# Editing a minibinder against a bacterial SRPBCC domain-containing protein

Target sequence: MTAPIQATTTRTTFRMSTAVSAEIAAPPAAVWALLTDVAAQRRWNSTLTNIDGEIAAGGTVSLVAVASPGRTFKLKVSDVVAGEQMAWSDGFAPMFRGVRTFRLTALPAGGTRFAMDEVFAGLMLPMIAGSLPDFVPIFEAYAADLKRAAETGV

Starting binder, 65 residues: MPEAEELSGKILAYQIAYVAKFLGGEDGKEPLKKLKEAFKEYKEKFPDSNEDMINFIDFFLDLLQ

In silico complex, binder last:
Amino acid sequence: MTAPIQATTTRTTFRMSTAVSAEIAAPPAAVWALLTDVAAQRRWNSTLTNIDGEIAAGGTVSLVAVASPGRTFKLKVSDVVAGEQMAWSDGFAPMFRGVRTFRLTALPAGGTRFAMDEVFAGLMLPMIAGSLPDFVPIFEAYAADLKRAAETGV
Amino acid sequence: MPEAEELSGKILAYQIAYVAKFLGGEDGKEPLKKLKEAFKEYKEKFPDSNEDMINFIDFFLDLLQ
Repeated sequence: MTAPIQATTTRTTFRMSTAVSAEIAAPPAAVWALLTDVAAQRRWNSTLTNIDGEIAAGGTVSLVAVASPGRTFKLKVSDVVAGEQMAWSDGFAPMFRGVRTFRLTALPAGGTRFAMDEVFAGLMLPMIAGSLPDFVPIFEAYAADLKRAAETGV
Repeated sequence: MPEAEELSGKILAYQIAYVAKFLGGEDGKEPLKKLKEAFKEYKEKFPDSNEDMINFIDFFLDLLQ
């Protein structure tokens, strides 16, 4: 019996953060391969209608989210430690910036703890926060999809 | 200092004015109007100067139509 995957959003006036974690019965390298392969992402990730580009240090990712149809987000990939972490970022500080961070931690039994968080921050957040989608169900689906893909394709 | 930097400074100033109104519990209509006008001017005059800024302007104006 595994705990349900639950995401949490925390908000203050100029900062909104959503986070999720899940334990995945697959090694970190397998989970990392699914996270960094845009073709795999198009297959396993139900939160996206498309994703393209290079998920690697200094790369750029272009994606279209189900929650924001018709808008392409162009994200810069940074902070890459293969098999462990990366960040995708967009926006223009200090007005508004989003940073999504991915982390993988090996579990003693040979699995992986996957964690993903996204921070939106900036002076314009009060103007637009009400127009942003609810990221809780999006993050829960993201983690569940990755877990399913990693556990069934291992 | 080129015209793009001057307009960026006005954008920041209008943003700060909006935040001051918001924190004071006041109507931010005037600074928001000026901010939207400055965003449209920046996009029109400097569409290739700062990709991150242009992408944010497009996102912001779309959300606040």

The site on this bacterial SRPBCC domain-containing protein is largely hydrophobic. The target's strands supply Phe73 and Phe96, its loops Phe14, Phe92, Met95, Leu123 and Met124, and a helical stretch Pro126, Met127 and Ile128. Target Arg71, Lys74 and Lys76 add positive charge. The binder meets this surface with three helices.

All structures and binding effects described here are computed predictions, not measurements. Each variant is built from, and compared with, the best design so far, called the template.

## Leu32→His, Asn50→Asp and Leu63→Gln

Next to the template, this variant is predicted to bind worse. Binder Leu32 and Asn50 only graze the target, whereas Leu63 in helix 3 rests against target Ile128 and Ser131. A polar glutamine may suit that spot less well, but the variant cannot be placed reliably, so its contacts are unknown.

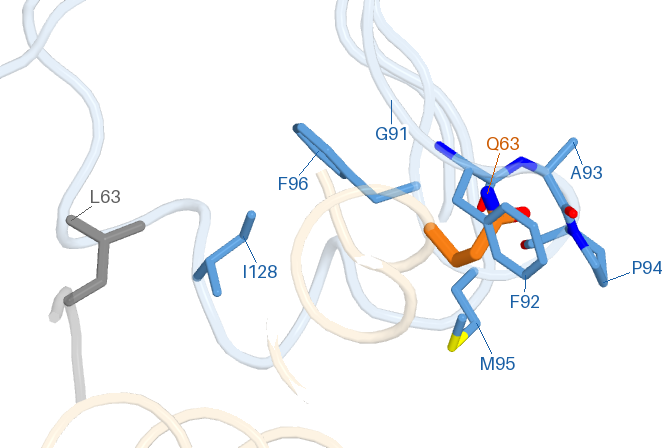
Leu63→Gln laid onto the template's pose with target Phe92, Met95, Phe96 and Ile128; close-ups show the old side chain gray, the new one orange and target residues blue. The close-ups each come from a single predicted structure, whose polar contacts are dashed; the description keeps to bonds found in a majority of the models.

## Leu23→Phe and Glu51→Tyr

The predicted effect of this pair on binding is a reduction. Binder Leu23 in helix 1 brushes target Phe14, and Glu51 in helix 3 forms a salt bridge with target Lys74. Tyrosine lacks the charge for that bridge, a possible cost, though no dependable pose emerges to check it.

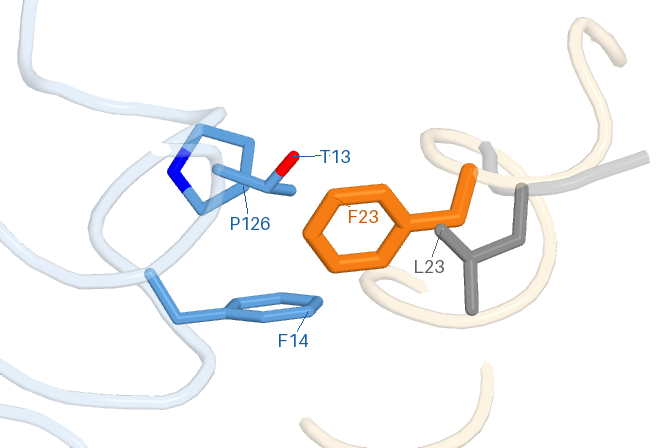
Leu23→Phe laid onto the template's pose with target Thr13, Phe14 and Pro126.

## Tyr18→Glu, Glu51→Ser and Leu63→Tyr

With these edits, the binder's predicted affinity falls. Its Tyr18 in helix 1 lies against target Met127, an unpromising neighbour for glutamate. Serine cannot keep the salt bridge to target Lys74, and position 63 gains bulk. The variant's placement is uncertain, and any of these could contribute.

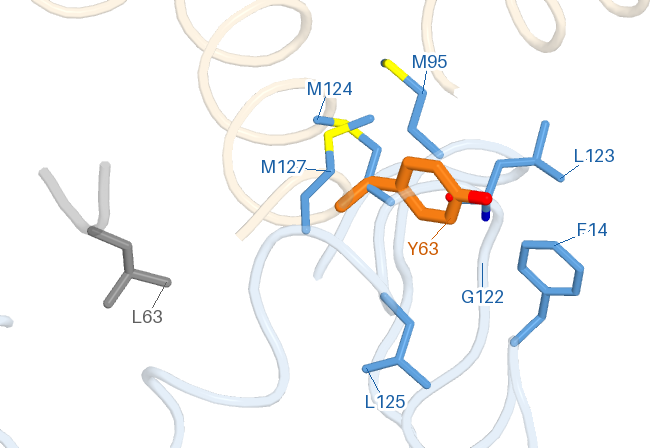
Leu63→Tyr laid onto the template's pose with target Leu123, Met124 and Met127.

## Gln15→Ile, Leu23→Val and Phe59→Trp

The expected effect of these edits is much stronger binding. In helix 1, Ile15 keeps glutamine's contacts with target Met95 and Met124 and adds Leu123, matching a nonpolar side chain to nonpolar neighbours. In helix 3, Trp59 retains target Arg71, Phe73 and Phe96, and its larger ring system also reaches Ile128 and Leu132.

Meanwhile binder Val23 has no lasting target contact, and Leu63 loses target Ile128. Broader hydrophobic coverage at 15 and 59 plausibly explains the gain, although neither edit is tested alone. The variant becomes the template, carrying all three edits forward.

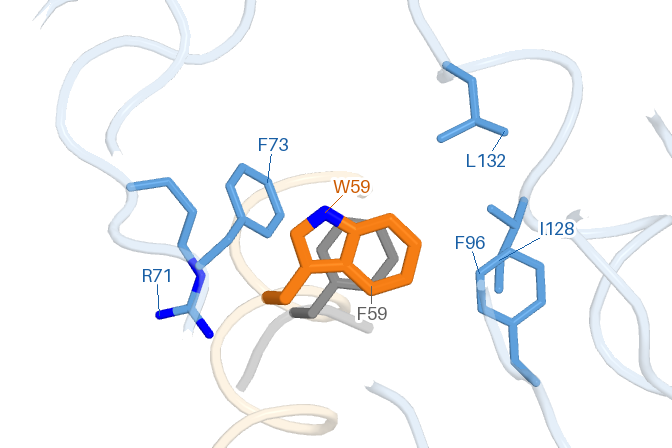
Phe59→Trp with target Arg71, Phe73, Phe96, Ile128 and Leu132.

## Leu35→Ile, Asn50→Tyr and Leu63→Phe

Compared with the new template, this variant is predicted to bind far worse. Binder Leu35 in helix 2 touches target Met127, Leu63 touches target Ser131, and the loop residue Asn50 skims target Phe92. Altered branching or added rings may disturb the fit, but there is no trustworthy pose to show how.

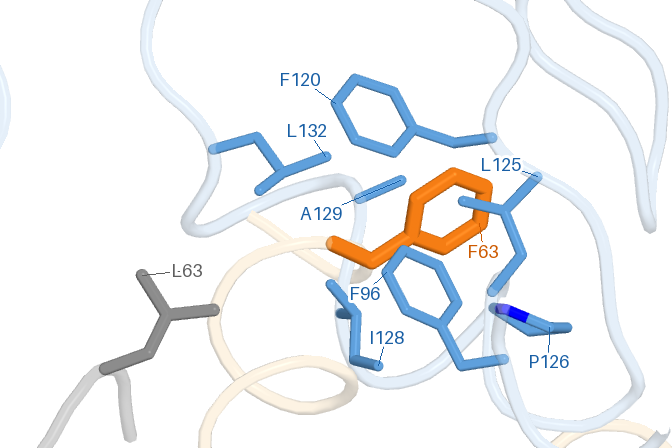
Leu63→Phe laid onto the template's pose with target Phe96, Ile128 and Leu132.

## Trp59→Phe and Leu64→Phe

The computed effect on binding is a large reduction. The first edit shrinks the binder ring that reaches target Ile128 and Leu132, and the second enlarges a helix 3 residue that lightly touches target Met127 and Ser131. The variant finds no reliable placement, and the two effects cannot be separated.

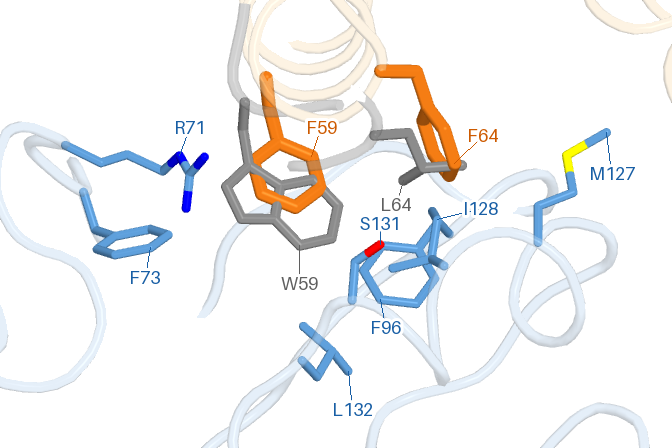
Trp59→Phe and Leu64→Phe with target Phe73, Phe96, Met127, Ile128 and Ser131.

## Ile11→Leu, Tyr18→Asp and Phe22→Leu

These helix 1 edits make the predicted affinity fall steeply. Binder Ile11 has no regular target partner, but Tyr18 covers target Pro126 and Met127, and Phe22 meets target Thr13 and Pro126. Aromatic rings often stack well on proline, so removing both may be costly, though the new contacts are undetermined.

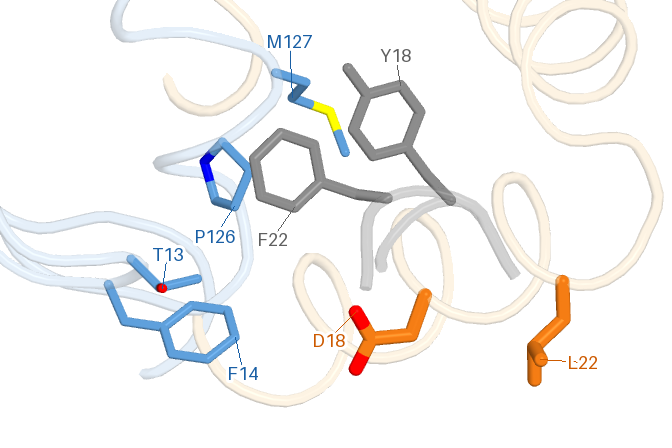
Tyr18→Asp and Phe22→Leu laid onto the template's pose with target Thr13, Pro126 and Met127.

## Met53→Glu and Trp59→Phe

Binding is expected to get much weaker with this pair. Binder Met53 in helix 3 lies against target Phe92, where a carboxylate could lose contact with water and gain no charged partner. The smaller ring at 59 may add to the loss. Both explanations are tentative, since the pose is uncertain.

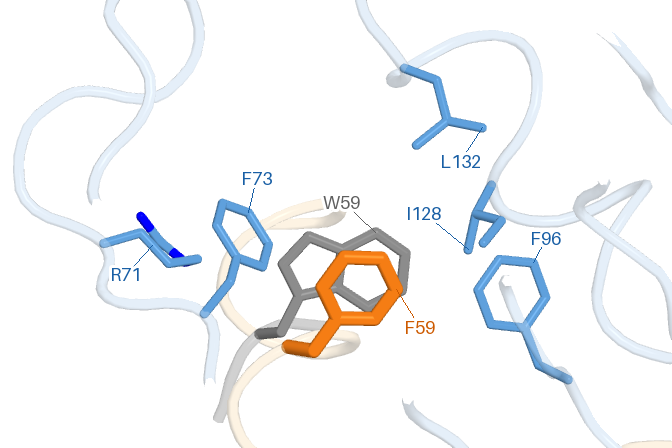
Trp59→Phe with target Arg71, Phe73, Phe96, Ile128 and Leu132.

## Tyr18→Phe and Phe60→Leu

Next to the template, this variant is predicted to bind much worse. Binder Phe18 keeps target Met127 but loses Pro126. In helix 3, Phe60 spans target Met124, Met127 and Ile128, while Leu60 reaches only Met124. New contacts elsewhere, including binder Phe56 with target Met95, apparently fail to compensate. Both replacements are hydrophobic, which suggests that size and shape matter here too.

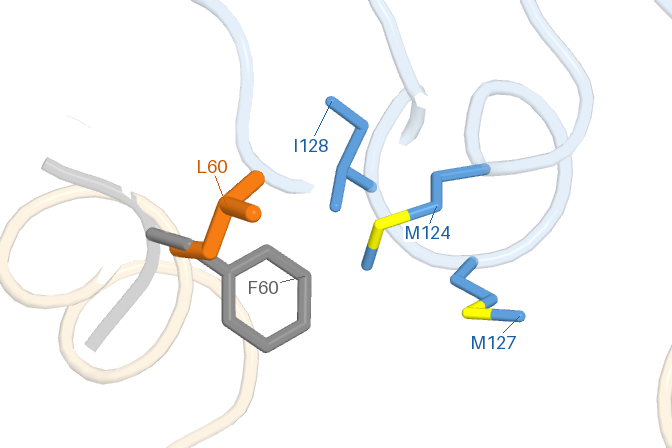
Phe60→Leu with target Met124, Met127 and Ile128.

## Glu51→Asp and Asp52→Gly

The modelled effect on binding is a large reduction. Binder Glu51 only grazes target Lys74 in this template, and the shorter Asp51 has no lasting contact. Gly52 gives up the salt bridge to target Lys76, and glycine may also loosen helix 3. The whole binder shifts: helix 1 gains some contacts, but its Ile15, Tyr18 and Val19 lose target Leu123, Pro126 and Phe14, respectively. The acidic pair may therefore help position the binder.

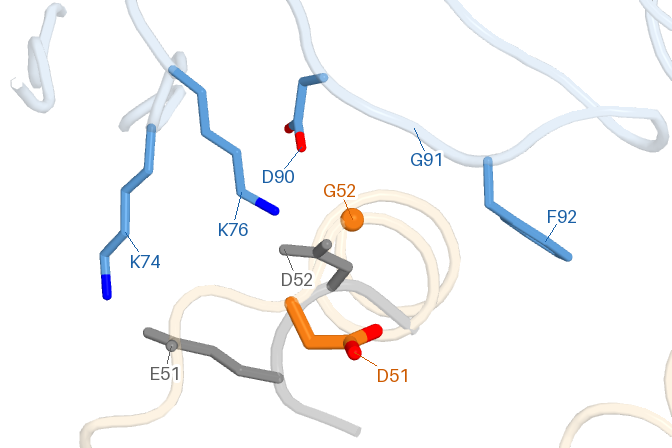
Asp52→Gly and Glu51→Asp with target Lys74, Lys76 and Phe92.

## Val23→Leu and Met53→Leu

With these two edits, predicted affinity rises. The restored binder Leu23 brushes target Thr13, Leu53 keeps methionine's contact with target Phe92, and nearby binder Phe56 gains target Met95. These small changes do not clearly explain the result. Leucine favors helices more than valine does and is less flexible than methionine, and either property could help. Both edits enter the template.

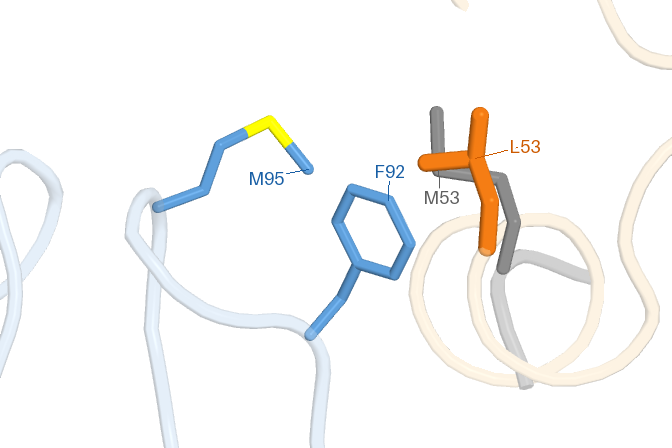
Met53→Leu with target Phe92 and Met95.

## Lys33→Ser, Leu63→Ile and Leu64→Lys

The expected effect of these edits is stronger binding. Binder position 33 in helix 2 has no regular target contact before or after, and Ile63 touches target Ser131 as leucine does. Lys64 replaces a glancing contact with a hydrogen bond to the backbone of target Met127. That bond may contribute, although a backbone hydrogen bond between binder Asn55 and target Arg71 disappears. All three edits are carried forward.

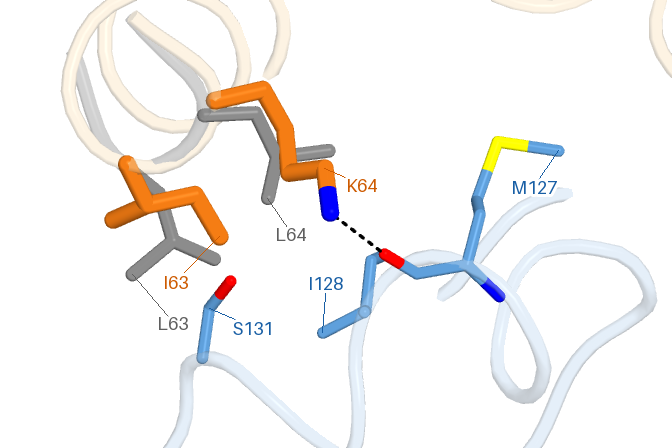
Leu63→Ile and Leu64→Lys with target Met127, Ile128 and Ser131.

## Phe39→Leu, Phe60→Arg and Ile63→Glu

Against the updated template, this variant is predicted to bind far worse, and it cannot be placed with confidence. Binder Phe39 in helix 2 touches target Met95 and Met124, and Phe60 covers target Met124, Met127 and Ile128. Removing both rings while adding charges at 60 and 63 probably suits this oily surface poorly.

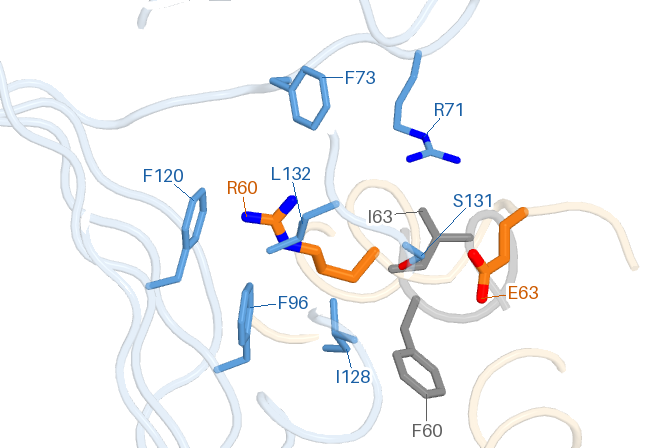
Phe60→Arg and Ile63→Glu with target Phe96, Ile128, Ser131 and Leu132.

## Ile15→Phe, Tyr18→His and Leu53→Phe

The predicted effect on binding is a steep reduction. Binder Ile15 sits among target Met95, Leu123 and Met124, and Leu53 against target Phe92, so rings might crowd either spot. Histidine also offers target Pro126 and Met127 a smaller, more polar face. Without a credible pose, these remain possibilities.

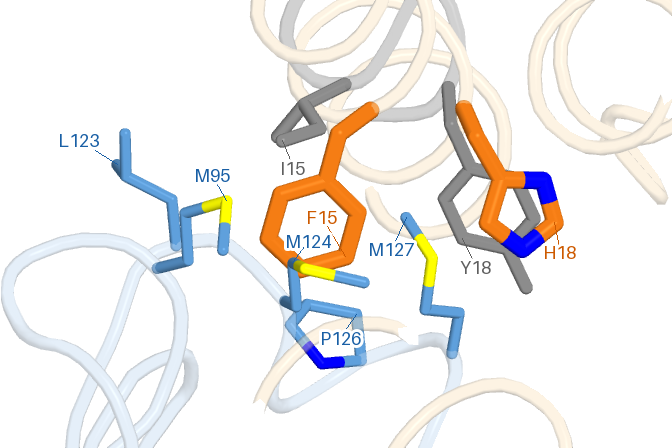
Ile15→Phe and Tyr18→His laid onto the template's pose with target Met95, Leu123, Met124, Pro126 and Met127.

## Gly9→Ala, Leu53→Met and Trp59→Phe

With this combination, computed affinity falls. Binder position 9 makes no lasting target contact either way, and Met53 adds target Met95 to Phe92. Phe59 keeps most of tryptophan's partners but loses target Leu132. Binder Ile63 gains target Ile128, and Lys64 trades its bond to target Met127 for a backbone hydrogen bond with Ser131. The result fits a preference for tryptophan at 59 without isolating it.

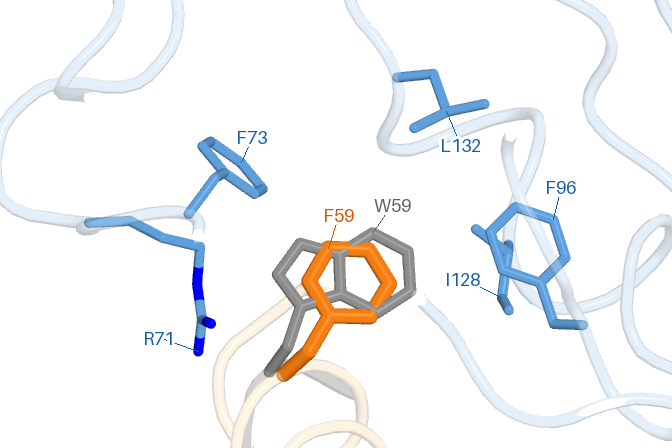
Trp59→Phe with target Arg71, Phe73, Phe96, Ile128 and Leu132.

## Leu53→Lys, Phe60→Tyr and Ile63→Lys

Binding is expected to get much weaker with these helix 3 edits. The binder's new lysines replace nonpolar contacts with target Phe92 and Ser131, at a site already bearing positive charge. Tyr60 adds a hydroxyl where phenylalanine meets only nonpolar target residues. The cost of burying polar groups is a plausible cause, though no reliable pose supports it.

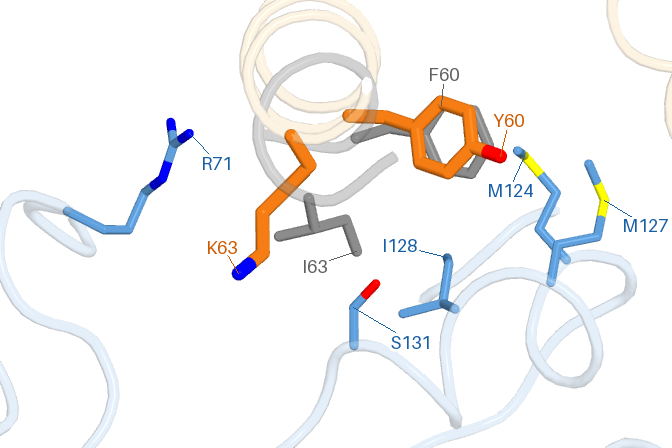
Phe60→Tyr and Ile63→Lys with target Met124, Met127, Ile128 and Ser131.

## Tyr18→Thr and Glu51→Leu

Next to the template, this variant is predicted to bind far worse. Binder Thr18 keeps target Met127 but loses Pro126, and Leu51 forfeits the salt bridge that Glu51 makes with target Lys74 in this template. Helix 1 picks up other contacts, but binder Val19, Leu35 and Phe39 lose target Phe14, Met127 and Met124, respectively. The cost thus seems to spread beyond the edited positions.

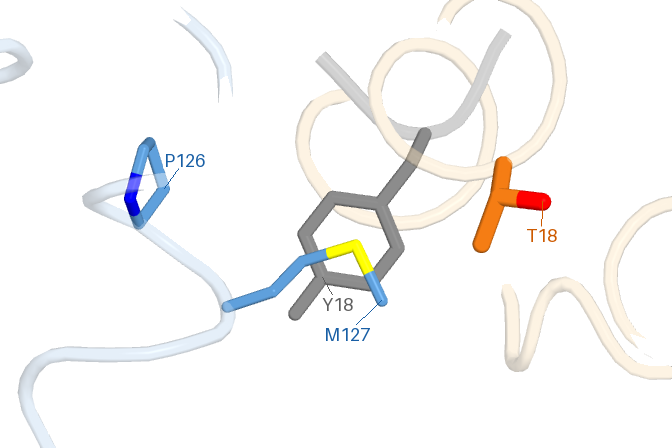
Tyr18→Thr with target Pro126 and Met127.

## Phe22→Leu and Leu53→Phe

The computed effect of this exchange on binding is a large reduction. The binder loses a ring beside target Pro126 and gains one beside target Phe92. Its composition is unchanged, which suggests that where the bulk sits matters, but the uncertain pose leaves open which edit is responsible.

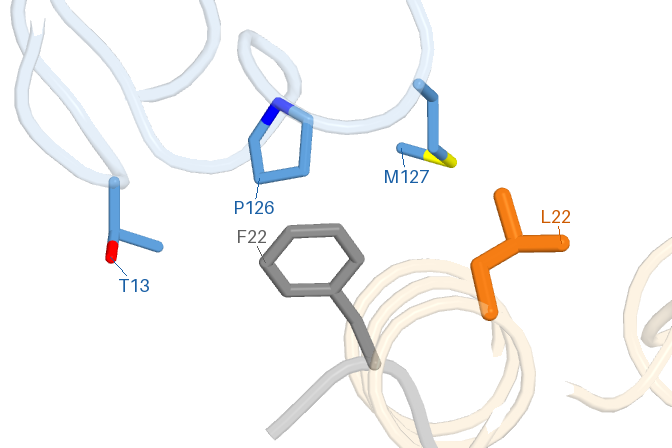
Phe22→Leu with target Thr13, Pro126 and Met127.

## Tyr18→Phe, Leu23→Asp and Leu32→Ile

With these edits, predicted affinity falls sharply. Binder Tyr18 loses its hydroxyl beside target Pro126 and Met127, while Leu23 and Leu32 only skim target Thr13 and Met127, respectively. These contacts do little to explain so large a loss, and the variant has no dependable pose. Aspartate and isoleucine might instead disturb the binder's own helices.

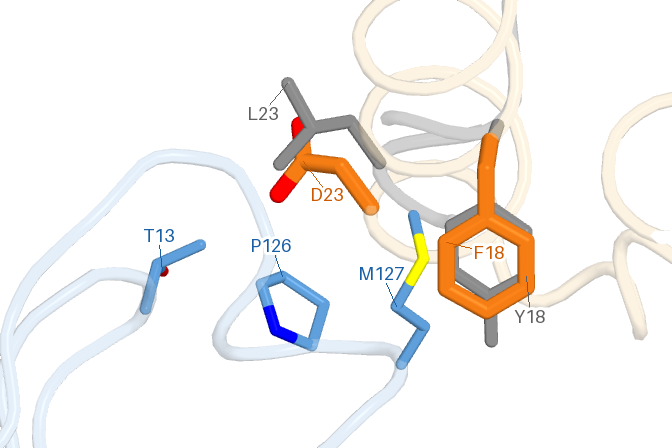
Tyr18→Phe and Leu23→Asp laid onto the template's pose with target Thr13, Pro126 and Met127.

## The final design and what the target wants

The best design overall is the template produced by Lys33→Ser, Leu63→Ile and Leu64→Lys. It also carries Gln15→Ile, Met53→Leu and Phe59→Trp, with position 23 back at leucine. Its interface is modelled with confidence, and it is predicted to bind far better than the starting binder.

Final sequence: MPEAEELSGKILAYIIAYVAKFLGGEDGKEPLSKLKEAFKEYKEKFPDSNEDLINFIDWFLDIKQ

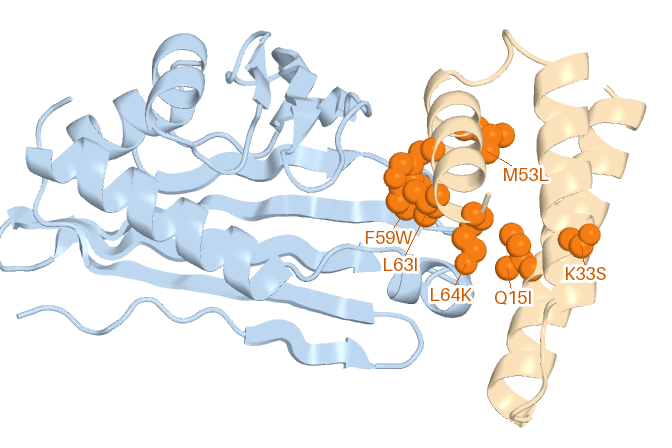
The final complex, with the target pale blue, the binder pale orange and side chains that differ from the start as orange spheres.

Every variant combines edits, so preferences at single positions are inferences. The predictions favor a broad hydrophobic face centred on the binder's helix 3. Trp59 reaches from target Arg71, Phe73 and Phe96 to Ile128 and Leu132, while Phe60 covers target Met124, Met127 and Ile128. Binder Phe56, never edited, lies across target Phe92, Met95, Phe96, Met124 and Ile128. Medium-sized aliphatic side chains appear to suit binder positions 15, 53 and 63. Binder Tyr18 and Phe22 supply rings beside target Pro126, with Val19, Leu35 and Phe39 extending the nonpolar face.

The predictions favor charge at specific places around that face: binder Glu51 and Asp52 opposite target Lys74 and Lys76, and Lys64 near the backbone of target Met127. They argue against removing the acidic pair, replacing Tyr18 or Phe60 even with similar residues, shrinking the rings at 22 or 59, and putting charges or aromatic rings at 53 or 63.